# Reading a minibinder interface on a DUF3024 protein

The surface covered by the binder centered on one helix of the target, a DUF3024 domain-containing protein from Burkholderiales. Along it ran a proline, a valine, an aspartate, a phenylalanine, a histidine and several arginines, with a loop and a strand nearby.

Target sequence: MMRPTTRLGGHDLRDGVRGPHDAWPDDGPVADFTQHRIERALRDRVRYRYVRPRVEREPDGYRIESPCCSRNVDPDGGVIDIARLARDESGLWRLHARDHATRRWVEQCASRDLTALLDILCADAARVFWP

The starting minibinder, 66 residues long: NPSPEEIRAAEKLFRDFLEFIEMVKNDEEDLEYGKRQVEKHRGLFGEFYDEAKREVEKLLREVRAQ

Modelled complex:
């Protein structure tokens, strides 16, 4: 029986001495540290606390969606877009809100400091992200 | 011996990790998450494992001293 050998050197692989059916997990997806950071930050949101937002990866960033808590935006309570965070080649993040009437993304602010943008999103002082 | 592809993947993982722990350097919970990820993915970090571990442990000491 052949065991998969990790293709990375060193520290976490035992050289196959672990038994004939040592079914290592595949190499696994590379951890997405930014997705984790966003998911954790959303715990501090001041609204939509009875539903669970989701963070979806996009090619240049992340989109936050949630079951809707607004009768005016989605009376059926379906999933709506809340925000989008996109990072450009220079490392500048742009935070967008969803204009639900036009179904367009509207840039609200930009910063190299993702934490600052997440604080703005979660506080939603202008009431533009969480309808 | 790791392949060139594996070394490049480890370098990318390490750079992404350093960016993350600098971003969350004042948050003990997120730094501890980072430390767990270094240990969980030791093989993927490869030759960068020891340095990744040192860096997150340094930041953990700093945040805990506050």
């Amino acid at each position: 029986m052949m065991r998969p050998t990790t293709r990375l050197g060193g520290h976490d692989l035992r050289d196959g001495v672990r038994g004939p059916h040592d079914a290592w997990p595949d190499d696994g997806p590379v951890a997405d540290f930014t997705q984790h950071r966003i998911e954790r930050a959303l715990r501090d949101r001041v609204r939509y606390r009875y539903v669970r937002p989701r963070v979806e990866r996009e090619p240049d960033g992340y989109r936050i969606e949630s079951p809707c808590c607004s009768r005016n935006v989605d009376p059926d309570g379906g999933v709506i877009d809340i925000a989008r965070l996109a990072r450009d080649e220079s490392g500048l993040w742009r935070l967008h809100a969803r204009d639900h009437a036009t179904r367009r993304w509207v840039e609200q602010c930009a910063s190299r400091d993702l934490t600052a943008l997440l604080d703005i999103l979660c506080a939603d002082a202008a009431r533009v992200f969480w309808p | 011996n790791p392949s060139p592809e594996e070394i490049r993947a480890a370098e990318k993982l390490f750079r992404d990790f350093l960016e993350f722990i600098e971003m969350v350097k004042n948050d003990e919970e997120d730094l501890e998450y980072g430390k767990r990820q270094v240990e969980k993915h030791r093989g993927l970090f490869g030759e960068f494992y020891d340095e990744a571990k040192r860096e997150v442990e340094k930041l953990l000491r700093e945040v805990r001293a506050q």

All structures here came from a model, and every effect on binding was predicted by evaluating those structures, with nothing measured.

The binder met this surface with two helices and their connecting loop. Each variant introduced mutations into the parent sequence, meaning the best binder up to that point.

## 1. Asp30Ser + Tyr33Phe

In the binder's second helix, Asp30 hydrogen-bonded to target His36 and formed a salt bridge with target Arg40, while Tyr33 lay against the same histidine. The calculation strongly favored this variant, which became the parent sequence.

Ser30 kept the hydrogen bond without the salt bridge, and binder Phe33 touched target Ala31 and His36 in a shifted pose. Shedding a charge and a ring hydroxyl may have made these positions easier to bury, though neither mutation was tested alone.

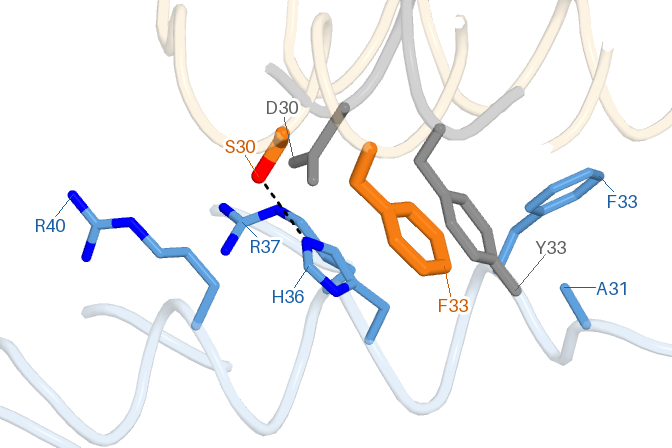
Asp30Ser + Tyr33Phe near target Ala31, His36 and Arg40, with old side chains gray, new ones orange and target residues blue. The close-ups each come from a single predicted structure, whose polar contacts are dashed; the discussion ignores those that don't recur across predictions.

## 2. Asn1Gln + Phe20Leu

Asn1, at the binder's tip, had no lasting target contact, whereas Phe20 in the first helix rested on target Phe33 and His36. The pair was disfavored and set aside.

Leu20 met target Val30 and Phe33 but missed His36, and binder Leu13 and Gln37 slipped off target Phe33. Gln1 stayed free, so losing the broad ring at position 20 was the likelier cause.

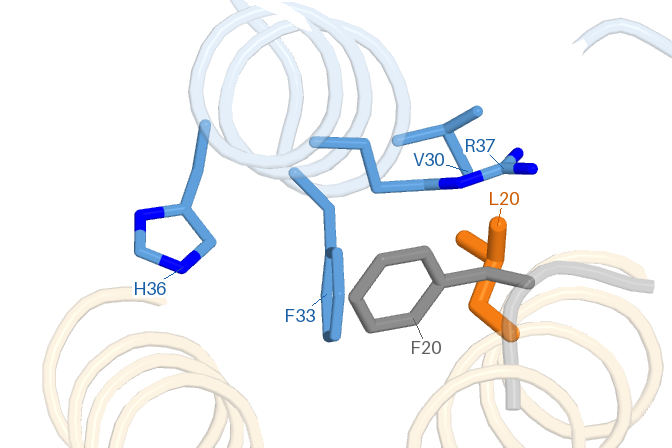
Phe20Leu beside target Val30, Phe33, His36 and Arg37.

## 3. Asp16Ala

Asp16, in the binder's first helix, only grazed target Phe33. Alanine was favored by the calculation and was carried forward.

Ala16 settled against target Val30. In the adjusted pose, binder Phe20 reached target Arg37, and binder Phe33 reached target Asp32 and Phe33. A methyl group probably suited this nonpolar patch better than a carboxylate, which is costly to remove from water.

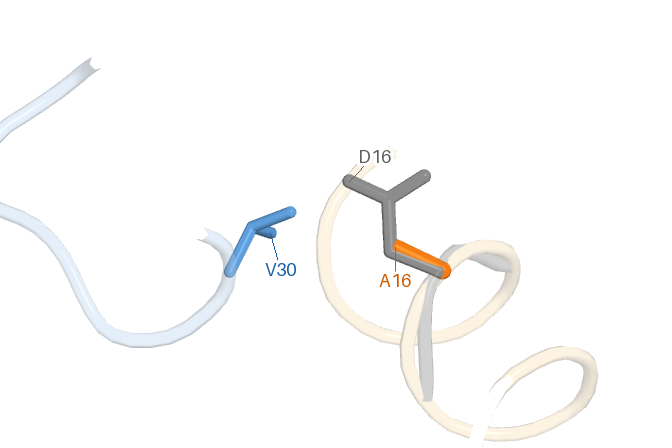
Asp16Ala near target Val30, with the old binder overlaid on the new pose.

## 4. Gln37Lys

From the binder's second helix, Gln37 leaned on target Phe33. The calculation was essentially indifferent to lysine, so glutamine stayed.

Lys37 kept that contact and added a salt bridge to target Asp32, but binder Phe20 lost target Arg37. The gain and the loss may have canceled.

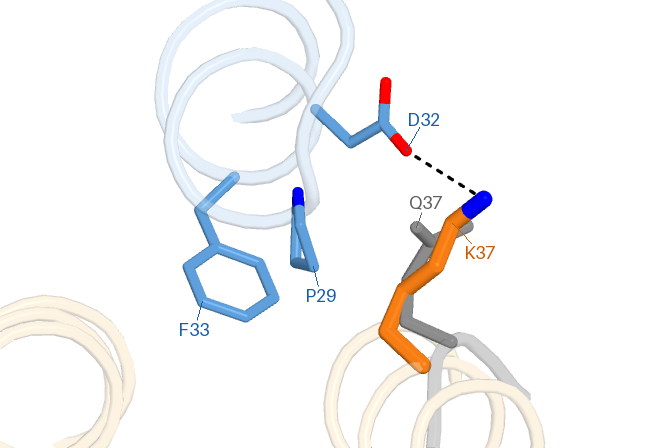
Gln37Lys with target Pro29, Asp32 and Phe33.

## 5. Leu13Phe + Phe33Ala

Leu13 in the binder's first helix touched target Pro29 and Phe33, while the binder's own Phe33 spanned target Asp32, Phe33 and His36. This variant was heavily disfavored.

No reliable pose emerged, leaving the new contacts unknown. Alanine could have left a hollow where the ring had been, and phenylalanine could have crowded position 13.

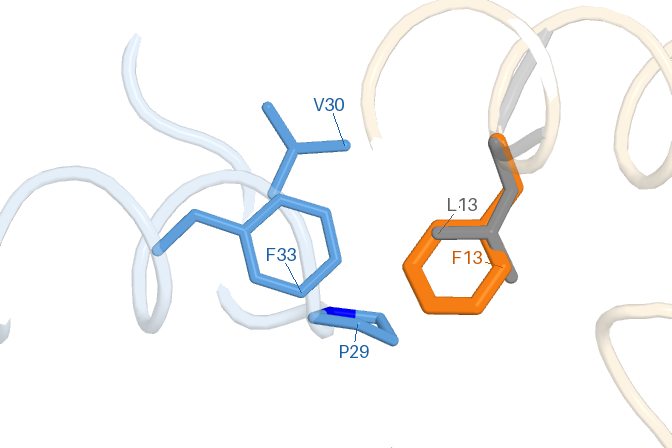
Leu13Phe overlaid on the parent's pose, near target Pro29, Val30 and Phe33.

## 6. Gln37His + His41Met

A turn apart on the binder's second helix, Gln37 contacted target Phe33 and His41 contacted target Pro29. The calculation disfavored the combination, and the parent sequence stood.

His37 touched target Pro29, Asp32 and Phe33 and hydrogen-bonded to the proline's backbone, while Met41 remained on that proline. The pose moved, but these contacts did not explain the decline.

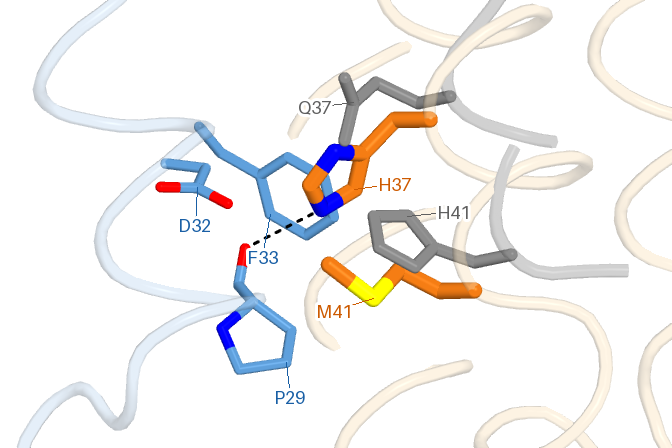
Gln37His + His41Met beside target Pro29, Asp32 and Phe33.

## 7. Ala16Tyr + Asp27Gly

Binder Ala16 sat against target Val30, and Asp27 in the connecting loop formed a salt bridge with target Arg40. The variant was disfavored by a wide margin.

It could not be placed on the target with confidence. Tyrosine may have been too bulky for the alanine's space, while glycine removed a charge and may have loosened the loop.

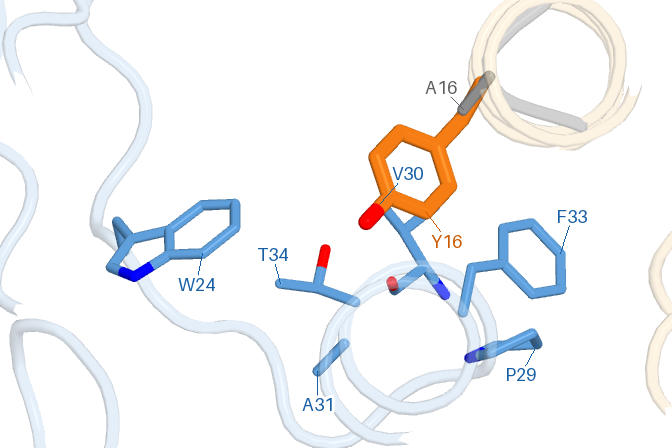
Ala16Tyr overlaid on the parent's pose, among target residues including Trp24, Val30 and Phe33.

## 8. Arg8Glu

Arg8, early in the binder's first helix, had no consistent partner on the target. Reversing its charge was neither favored nor disfavored, and arginine was retained.

Although the pose shifted, Glu8 found no partner either, suggesting that charge mattered little this far out.

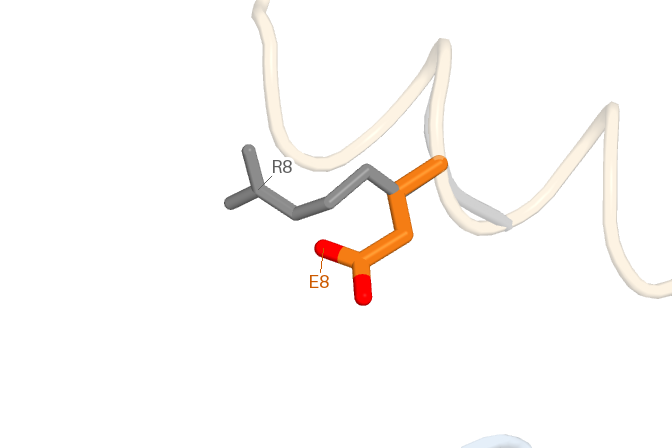
Arg8Glu, with the old binder overlaid on the new pose and no target residue near enough to draw.

## 9. Phe20Trp

Binder Phe20 lay across target Phe33, His36 and Arg37. The calculation strongly disfavored enlarging it.

Trp20 contacted target Phe33 and hydrogen-bonded to its backbone, but lost His36 and Arg37 as the binder moved. Together with the earlier leucine variant, this suggested a site fitted to phenylalanine's shape, where an extra hydrogen bond could not replace lost packing.

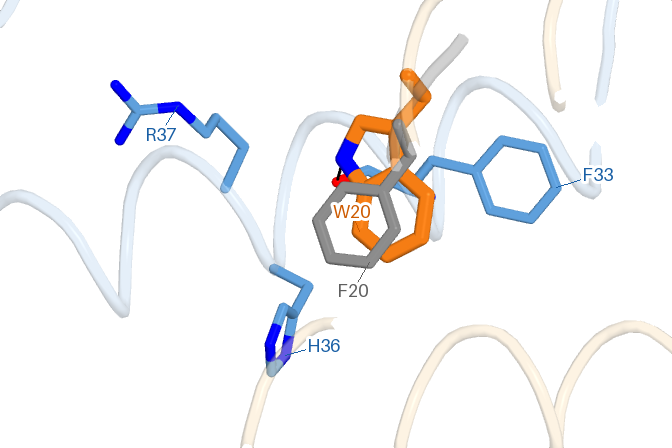
Phe20Trp with target Phe33, His36 and Arg37.

## 10. Phe17Ala + Phe33Met

Phe17 in the binder's first helix rested on target Phe33, and binder Phe33 covered target Asp32, Phe33 and His36. Replacing both rings was disfavored.

Ala17 still touched target Phe33, but Met33 kept only His36. In the altered pose, binder Glu29 lost its salt bridges to target Arg40 and Arg43, and binder Ser30 lost its hydrogen bond. Binder Lys12 and Leu13 reached target Val30, with the lysine close to the like charge of target Arg87. The rings may therefore have helped keep the polar contacts aligned.

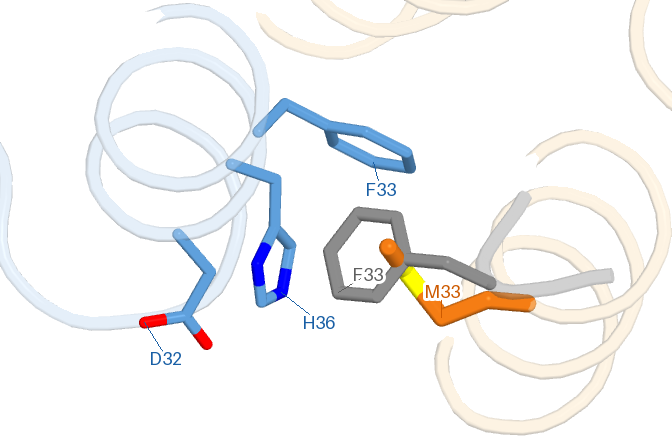
The binder's Phe33Met beside target Asp32, Phe33 and His36.

## 11. Leu13Ile + Asp27Arg

Binder Leu13 nestled against target Pro29 and Phe33, while binder Asp27 paired with target Arg40. The calculation came down heavily against this variant.

The model gave no trustworthy pose. The new arginine might have repelled target Arg40, and isoleucine, which branches near the backbone, might have fitted the helix less well. Their effects could not be separated.

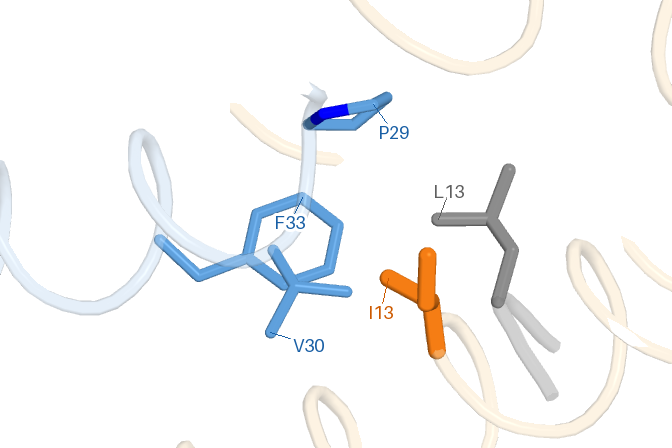
Leu13Ile overlaid on the parent's pose, with target Pro29, Val30 and Phe33.

## 12. Arg8His + Lys12Gly

In the binder's first helix, Arg8 lacked a stable contact and Lys12 merely brushed target Asp22. The variant came out about level with the parent sequence and was not kept.

His8 reached target Arg18, while Gly12 made no lasting contact. Both positions seemed peripheral.

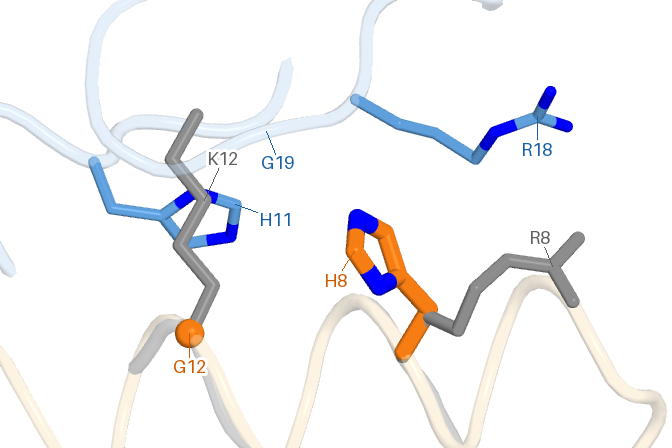
Arg8His + Lys12Gly near target His11, Arg18 and Gly19, with the old binder overlaid on the new pose.

## 13. Phe33Gln

Binder Phe33, which lay against target Asp32, Phe33 and His36, was now mutated alone. Glutamine was strongly disfavored by the calculation.

There was no dependable pose to inspect, but the single mutation isolated this position's importance. A flexible polar chain probably could not replace a flat nonpolar face, consistent with the variants carrying alanine or methionine here.

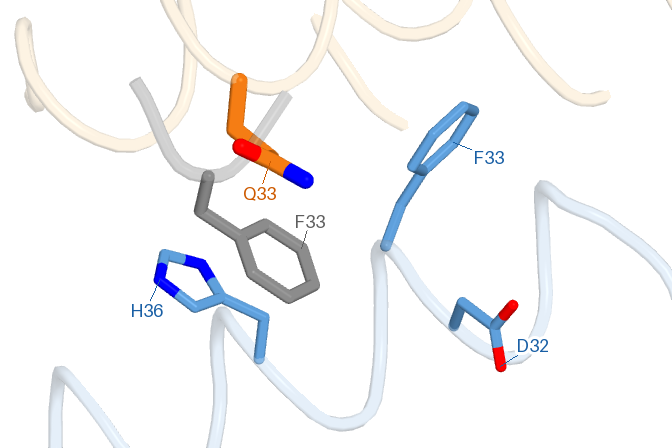
The binder's Phe33Gln with target Asp32, Phe33 and His36.

## 14. Met23Ala + His41Lys

Met23 in the binder's first helix contacted target Arg37, and His41 in the second contacted target Pro29. The calculation favored the pair, and both mutations entered the parent sequence.

Lys41 stayed on the proline and added a salt bridge to target Asp32, while Ala23 only skimmed Arg37. As the pose adjusted, binder Ala16 reached target Phe33 and binder Glu19 paired with target Arg87. The new charge, the room freed by alanine, or both could have been responsible.

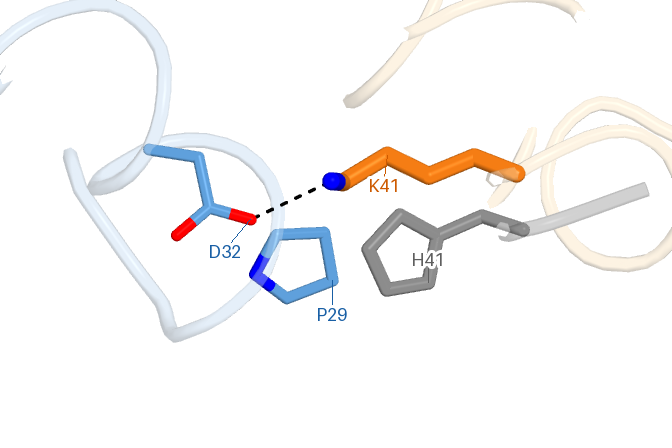
His41Lys beside target Pro29 and Asp32.

## 15. Asp27Glu

The binder's loop residue Asp27 formed a salt bridge with target Arg40. Lengthening it made little difference to the calculation, and aspartate remained.

Glu27 scarcely touched Arg40, and binder Glu29 also lost its bridge to that arginine. These bridges apparently contributed little, perhaps because water competes well for exposed charges.

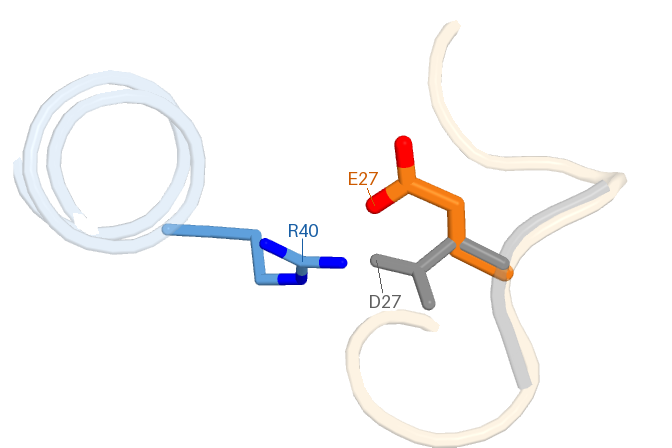
Asp27Glu near target Arg40.

## 16. Lys41Tyr

Binder Lys41 lay on target Pro29 and paired with target Asp32. The calculation showed no clear preference, so lysine was kept.

Tyr41 touched both residues and hydrogen-bonded to the aspartate. Binder Lys40 took over the salt bridge, while binder Ala16 lost target Phe33. One polar arrangement seemed to substitute for another.

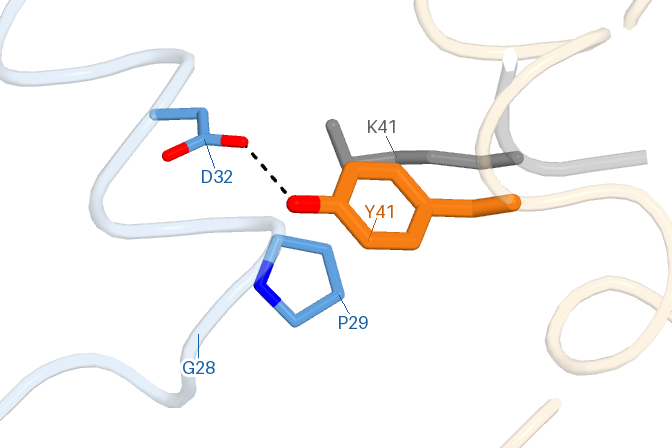
Lys41Tyr with target Gly28, Pro29 and Asp32.

## What the target asked of a binder

The best design overall was variant 14, carrying Asp16Ala + Met23Ala + Asp30Ser + Tyr33Phe + His41Lys. The calculation strongly favored it over the start, and its interface was predicted with confidence.

Final sequence: NPSPEEIRAAEKLFRAFLEFIEAVKNDEESLEFGKRQVEKKRGLFGEFYDEAKREVEKLLREVRAQ

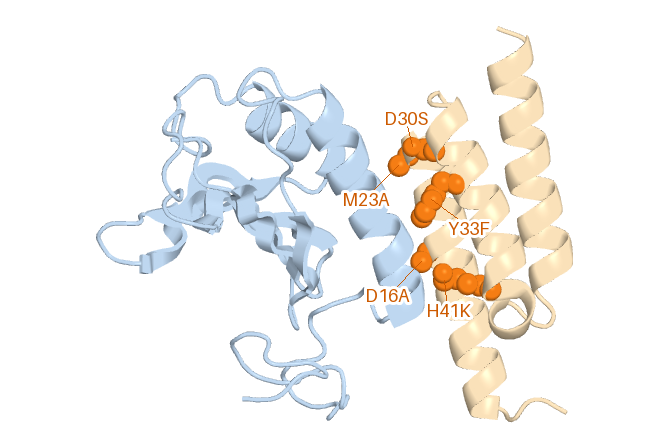
The final complex, with the target pale blue, the binder pale orange and side chains that differ from the start as orange spheres.

The predictions favored a nonpolar cluster around target Phe33, built from binder Leu13, Ala16, Phe17, Phe20 and Phe33, with Gln37 alongside. The clearest preferences were for phenylalanine at binder positions 20 and 33, both also touching target His36, and for alanine at 16, facing target Val30. Binder Leu13 and Phe17 were only mutated in pairs, so their individual importance remained uncertain.

Around that cluster, the favored binder offered Ser30 to target His36, a small side chain at 23, and a polar partner for target Asp32 at 41, where lysine and tyrosine served about equally. Its acidic residues at 19, 27 and 29 met target Arg87, Arg40 and Arg43, although the Arg40 bridges appeared dispensable.

The predictions argued against resizing the binder's ring at 20, removing the ring at 33, or placing aspartate at 16. Paired mutations also cast doubt on bulk at 16 and on glycine or arginine at 27. Above all, they favored preserving the fit around target Phe33 and His36 over adding a hydrogen bond or salt bridge at its expense.